# Substitutions in a minibinder against ATP phosphoribosyltransferase

The target was a protein from Dikarya annotated as ATP phosphoribosyltransferase, and the sequence used may cover just one domain. Its site took in two helical stretches, neighbouring loops and a strand residue.

Target sequence: MSPRFRLVFFVPPSAVSACKTAIFSAGAGRYPGQGNYTECCWTTPGTSQFRPGDAANPHIGKVGELETTEEVRVEALCASEDIARQAVEALKKAHPYEQPSYGVYRMENF

Starting minibinder, 65 residues: GPVYKEMTEIEAESFEELVEKAAEHGVVPAEEPDPDNYSNTPFVGEDGDIYYFDSDDDEFVLRIN

This is the structural model for those sequences.
Amino acid sequence: MSPRFRLVFFVPPSAVSACKTAIFSAGAGRYPGQGNYTECCWTTPGTSQFRPGDAANPHIGKVGELETTEEVRVEALCASEDIARQAVEALKKAHPYEQPSYGVYRMENF
Amino acid sequence: GPVYKEMTEIEAESFEELVEKAAEHGVVPAEEPDPDNYSNTPFVGEDGDIYYFDSDDDEFVLRIN
């Protein structure tokens, strides 16, 4: 069985649909086999926090001050390494941040 | 933290208006829109980049470089 990956990222609510569509078009959120489910993901609203450093040019907040903002956590399956790479590339293009917060986690085949 | 990309936000009250406004920026649907589901319609810019829009009721937003 080829390695599978879980893509997790965080995005402002106003851009969650565009980012979801971007990664789904790159192949994320598809379950191979019976049913052929597509556009599969988990979303969870939450609060992101950050403290901009003195080299930052923040859109929200001020350098040195702890800030919070509402974001949606999105999780989706990437059924292969190629899909994960394409989904991350698509995410970076669609995401409103210069450096999106995301991770790609290899799933074990238990 | 969130350092936003410099993007142009194209806002409209319908999909048809979004297409009209996007065209003023050289951005057009990359394929024929699905009349049963416009929300997944990709847009393509003059440089070949693909963009997707967000919608909620009558609020449509396409973000382009």
């Amino acid at each position: 069985m080829s390695p599978r990956f879980r893509l997790v990222f965080f995005v402002p609510p106003s851009a969650v649909s565009a980012c979801k569509t971007a990664i789904f078009s790159a192949g994320a959120g598809r379950y191979p086999g019976q049913g052929n489910y597509t556009e599969c993901c988990w979303t969870t609203p939450g609060t992101s926090q950050f403290r901009p450093g003195d080299a930052a040019n923040p859109h929200i907040g001020k350098v040195g001050e702890l800030e919070t903002t509402e974001e949606v956590r999105v999780e989706a399956l990437c059924a292969s390494e190629d899909i994960a790479r394409q989904a991350v590339e698509a995410l970076k293009k669609a995401h409103p941040y210069e450096q999106p917060s995301y991770g790609v986690y290899r799933m074990e085949n238990f | 933290g969130p350092v936003y990309k410099e993007m142009t936000e194209i806002e409209a009250e319908s999909f048809e208006e979004l297409v009209e406004k996007a065209a003023e920026h050289g951005v057009v649907p990359a394929e024929e829109p699905d009349p049963d589901n416009y929300s997944n319609t990709p847009f393509v810019g003059e440089d070949g980049d693909i963009y997707y829009f967000d919608s909620d009721d009558d609020e449509f937003v396409l973000r382009i470089n």

Nobody measured binding here: the structures and outcomes all came from computational prediction. Each mutant was made from the best design up to that point, which I'll call the working design.

## 1. F53I and D54N

Together, F53I and D54N were likely beneficial for binding, relative to the starting design. Binder D54 had hydrogen-bonded to the backbone of target S17 and A18, at the start of a helix. N54 extended this to the backbone of target S14 and V16, plausibly because an amide can donate hydrogen bonds as well as accept them. Binder residue 53 only grazed the target either way.

Nearby, binder S55 gained a backbone hydrogen bond to target S17, while binder Y52 and R63 lost hydrogen bonds to the side chains of target S25 and S14. The credit could not be divided, and both substitutions were carried forward.

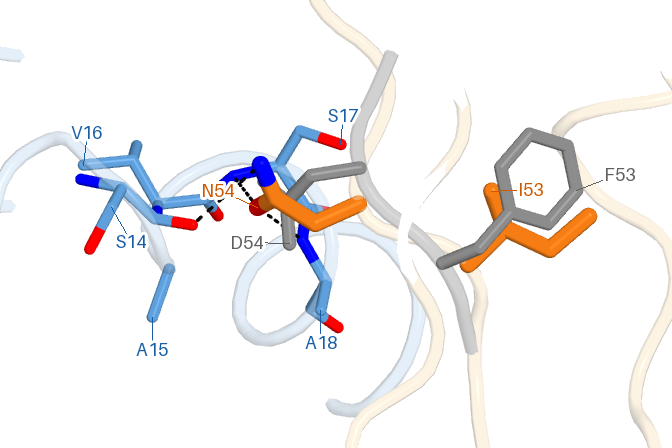
D54N and F53I beside target S14 to A18, with old side chains gray, new ones orange and target residues blue. The close-ups each come from a single predicted structure, whose polar contacts are dashed; the text follows the consensus of the predictions, so the two can differ.

## 2. K5L, N40Y and I53T

With K5L, N40Y and I53T in place, the binder was predicted to underperform the working design badly, and it had no reliable pose. Binder K5, in the N-terminal loop, had hydrogen-bonded to the backbone of target K92, K93 and H95, which a leucine side chain cannot do. Binder N40 and I53 had made only glancing contacts, but any of the three changes could have contributed.

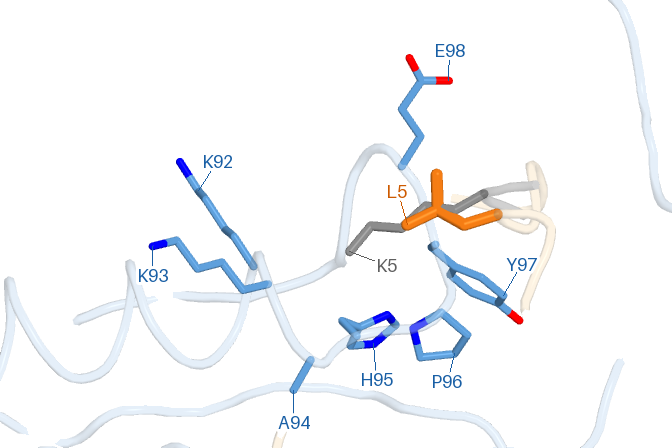
K5L beside target K92 to E98.

## 3. P2L, K5L and N54Q

Next to the working design, the P2L, K5L and N54Q mutant was expected to bind far worse. It could not be placed with confidence. Binder P2 had rested against target F50 and Y97, while K5 and N54 had held separate stretches of target backbone. Removing the amine and lengthening the amide side chain may have disturbed both patches at once.

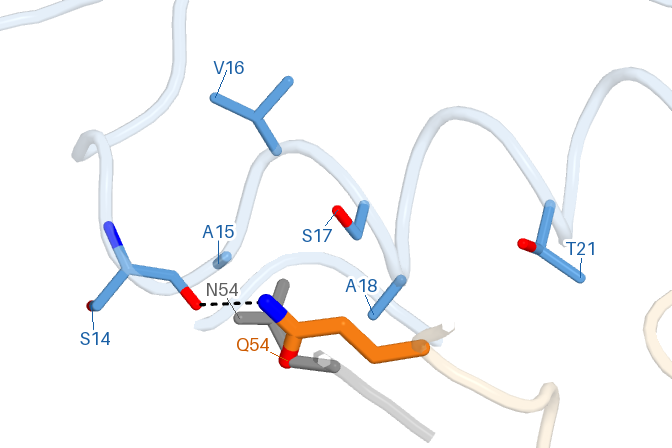
N54Q with target S14 to A18 and T21.

## 4. P2Y, K5V and S55Q

The modelled grip of the P2Y, K5V and S55Q mutant loosened sharply, leaving no dependable pose. Valine lacks both lysine's amine and the long chain that had lain along target P96, Y97 and E98. That was a plausible cause, though the bulkier residues at binder positions 2 and 55 came with it.

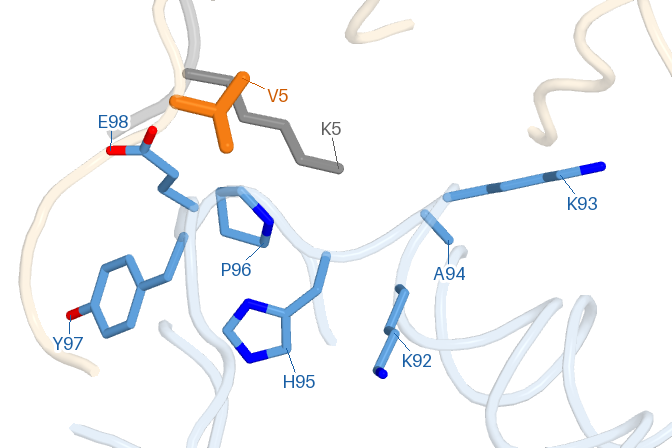
K5V near target K92 to E98.

## 5. V3E

Once V3E was in the sequence, predicted affinity was about unchanged. This binder loop position kept its main-chain hydrogen bond with target E98, while the side chain traded packing on E98 for contact with target N57, including a hydrogen bond to its backbone. The exchange apparently came out even, and V3 stayed.

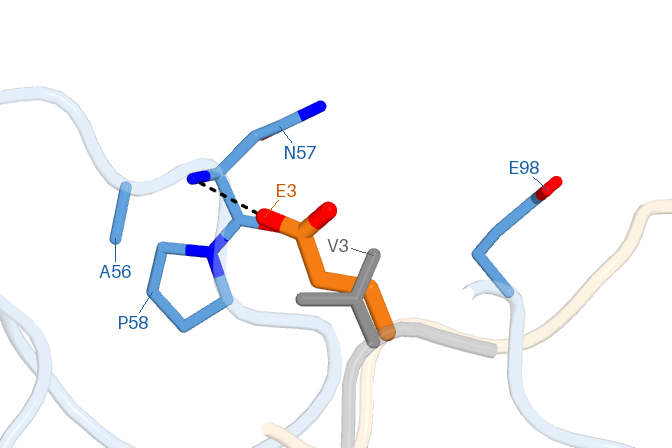
V3E with target A56, N57, P58 and E98.

## 6. Y52L

Y52L greatly weakened predicted binding. Binder Y52, in a loop, had lain across target A18, T21, A22 and S25, and with leucine no trustworthy pose emerged. A helix face made of such small residues probably suits a broad aromatic ring better than a shorter, branched side chain.

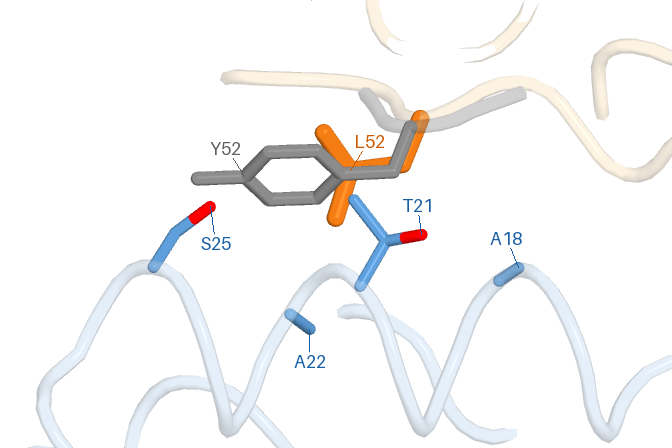
Y52L facing target A18, T21, A22 and S25.

## 7. P2L, Y4N and N40L

The combination of P2L, Y4N and N40L was likely very detrimental to binding, relative to the working design. Binder L2 still met target F50 and Y97, and position 40 remained peripheral. Binder Y4 had touched target H59, I60, P96 and Y97, whereas N4 reached only Y97. That was the most visible change, but not necessarily the cause, since losing proline's rigidity could also have mattered.

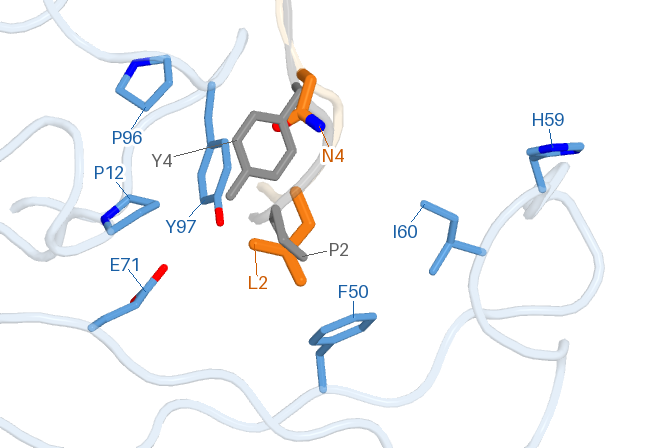
Y4N and P2L among target residues including F50, H59, I60, P96 and Y97.

## 8. I53T

With I53T in place, the binder fell far short of the working design in the prediction, and its placement was uncertain. The contacts did not explain this, as binder I53 had merely brushed target S17 and A18. A hydrophobic residue here may support the loop between binder Y52 and N54. This substitution alone could also have accounted for the second mutant's result.

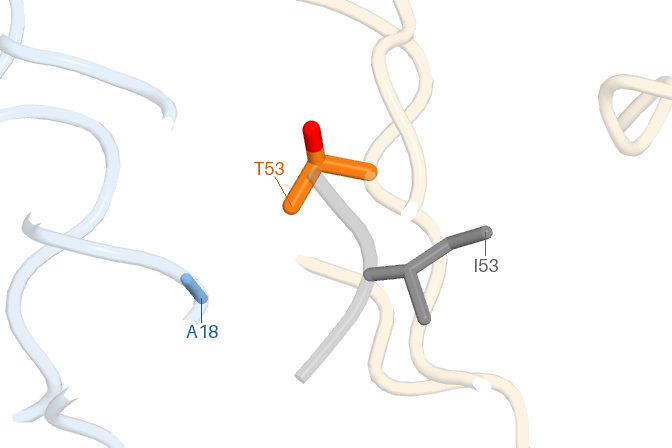
I53T near target A18, with the mutant laid onto the working design's pose.

## 9. G1N, K5E and N54S

Compared with the working design, the G1N, K5E and N54S mutant was computed to bind much worse, with no convincing pose. Binder G1 had paired with the backbone of target Q99. K5E reversed the charge facing the target's backbone carbonyls, and N54S shortened the side chain at the other patch. Both looked unfavorable, but their effects were not separated.

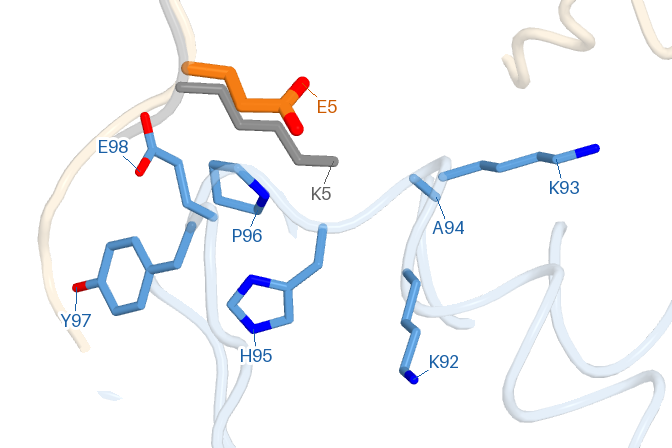
K5E alongside target K92 to E98.

## 10. Y4R

The predicted grip of the Y4R mutant tightened. Binder R4 retained packing on target Y97 but gave up tyrosine's contacts with H59, I60 and P96, so the contacts did not explain the gain. Adding a positive charge to a very acidic binder may have helped. Since asparagine had shed the same contacts, their loss alone was a poor explanation for the seventh mutant. Y4R joined the working design.

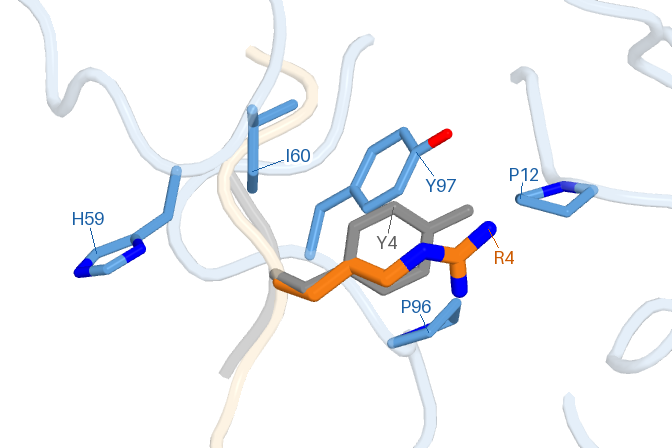
Y4R with target P12, H59, I60, P96 and Y97.

## 11. S55Q and D56A

Once S55Q and D56A were introduced, expected affinity stayed about the same. Binder strand position 55 bonded to target S17 through its own backbone, which glutamine did too. Binder position 56 had no steady contact before or after. The working design was left as it was.

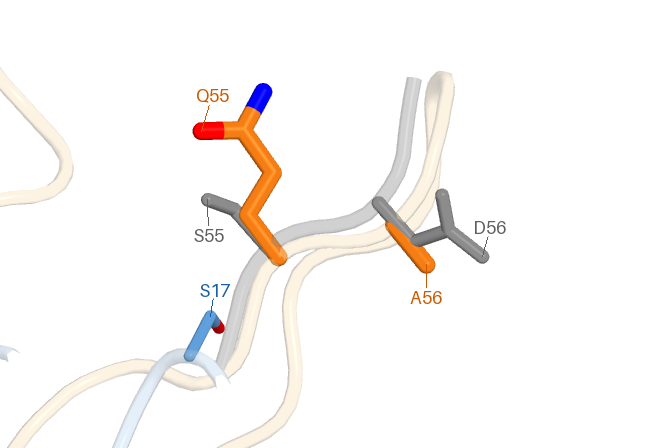
S55Q and D56A near target S17.

## 12. V28T, N37Q and S55Q

V28T, N37Q and S55Q together had essentially no effect on computed binding. Binder loop position 28 stayed off the interface, Q37 just reached target E39, and Q55 kept the backbone bond to target S17. Binder Y52 lost its packing on target A18 without an evident net cost. This mutant was not adopted.

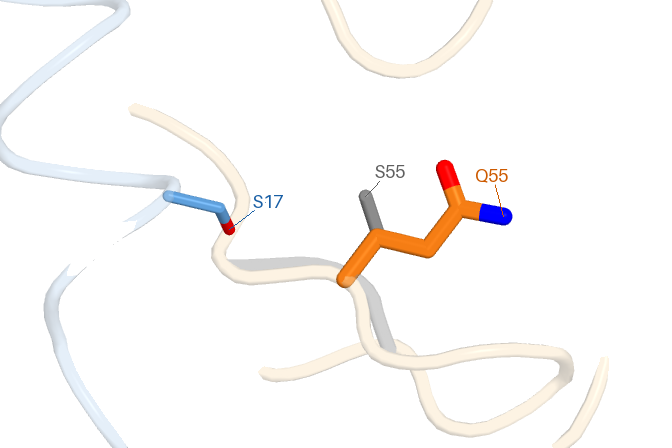
S55Q beside target S17.

## 13. Y52E and R63K

Relative to the working design, Y52E with R63K was likely very harmful to binding, and no credible pose was found. Glutamate put a charge where the binder's ring had covered the target helix, and a loss there would fit the Y52L result. However, binder R63 had hydrogen-bonded to the backbone of target S14, so its replacement may have contributed.

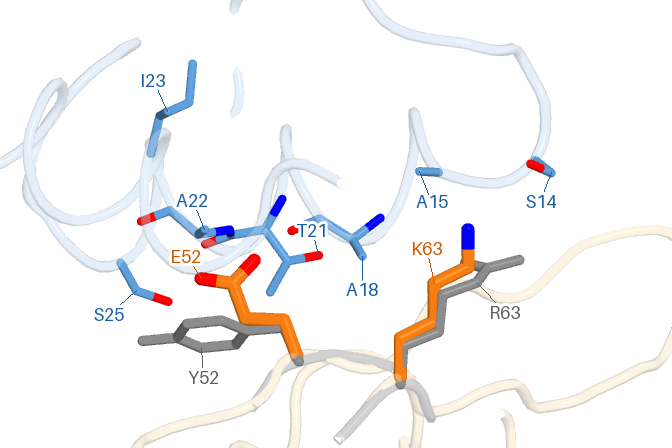
Y52E and R63K laid onto the working design's pose, near target residues including S14, A18, T21, A22 and S25.

## 14. K5M and N54D

Carrying K5M and N54D, the binder was modelled to underperform the working design by a wide margin, without a well-defined pose. Methionine roughly preserves lysine's length but cannot donate hydrogen bonds to target K92, K93 and H95. N54D removed the amide donor, although aspartate had been compatible with a pose in the starting design. That cast suspicion on K5M without isolating it.

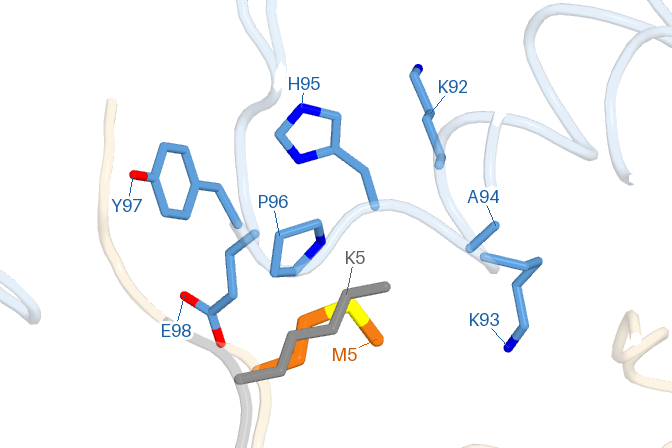
K5M next to target K92 to E98.

## 15. N37Q, S55Q and F60W

Next to the working design, the N37Q, S55Q and F60W mutant was predicted to bind better. Binder Q37 skimmed target E39, Q55 kept its backbone bond to target S17, and strand position 60 made no lasting target contact with either ring, so the contacts offered little explanation.

Both glutamines had appeared in the neutral twelfth mutant, hinting that W60 helped, perhaps through the binder's own packing. V28T clouded that comparison, however. All three substitutions were kept.

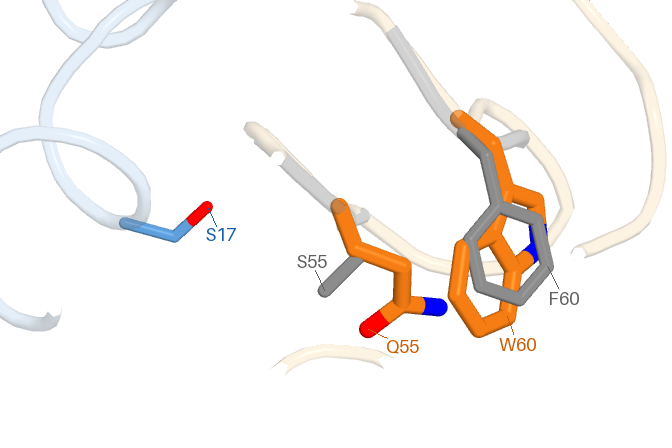
S55Q and F60W shown with target S17.

## 16. N54E

The computed grip of the N54E mutant loosened drastically, and the binder could no longer be placed reliably. Binder N54 had hydrogen-bonded to the backbone of target S14, V16, S17 and A18, and to the S17 side chain. Glutamate is longer, negatively charged and has no side-chain donor, so it probably could not reproduce that arrangement. N54 was retained.

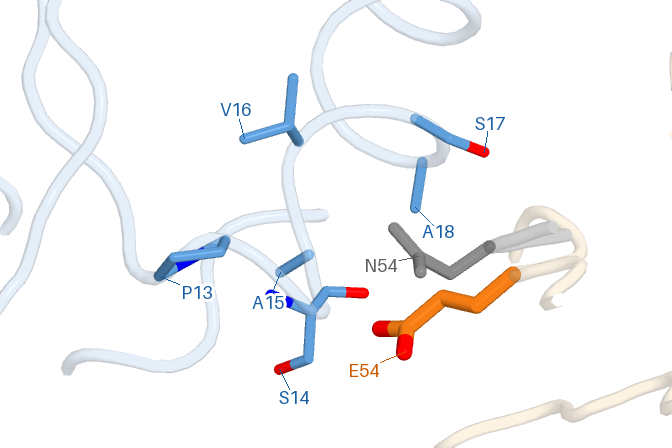
N54E beside target P13 to A18.

## The final design

The best design overall was the fifteenth mutant, carrying Y4R, N37Q, F53I, D54N, S55Q and F60W. It was predicted to bind far better than the start, with a confidently modelled interface.

Final sequence: GPVRKEMTEIEAESFEELVEKAAEHGVVPAEEPDPDQYSNTPFVGEDGDIYYINQDDDEWVLRIN

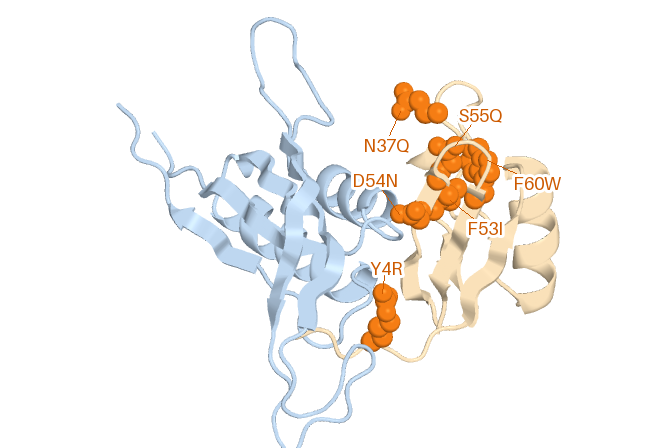
The whole final complex, with the target pale blue, the binder pale orange and side chains that differ from the start as orange spheres.

## What this target wants from a binder

The predictions favored holding two patches. At the first, binder G1, V3 and K5 paired with the backbone of target Q99, E98 and P96, while binder P2 sat against target F50 and Y97. Arginine was preferred to tyrosine at binder position 4, where it finally touched target H59 and Y97. Lysine at position 5 seemed well suited to the carbonyls at the end of a target helix. Every mutant replacing it fared far worse, though none changed it alone.

At the second patch, the predictions favored binder Y52 across the target helix, the short amide of N54 at that helix's start, and a hydrophobic residue between them. Binder R63 and N40 added hydrogen bonds to target S14 and E39.

The clearest things to avoid were leucine at binder position 52, threonine at 53 and glutamate at 54, each very costly on its own in the predictions. Binder positions 3, 55 and 56, which hydrogen-bonded through their backbone or made no steady contact, looked more tolerant of change.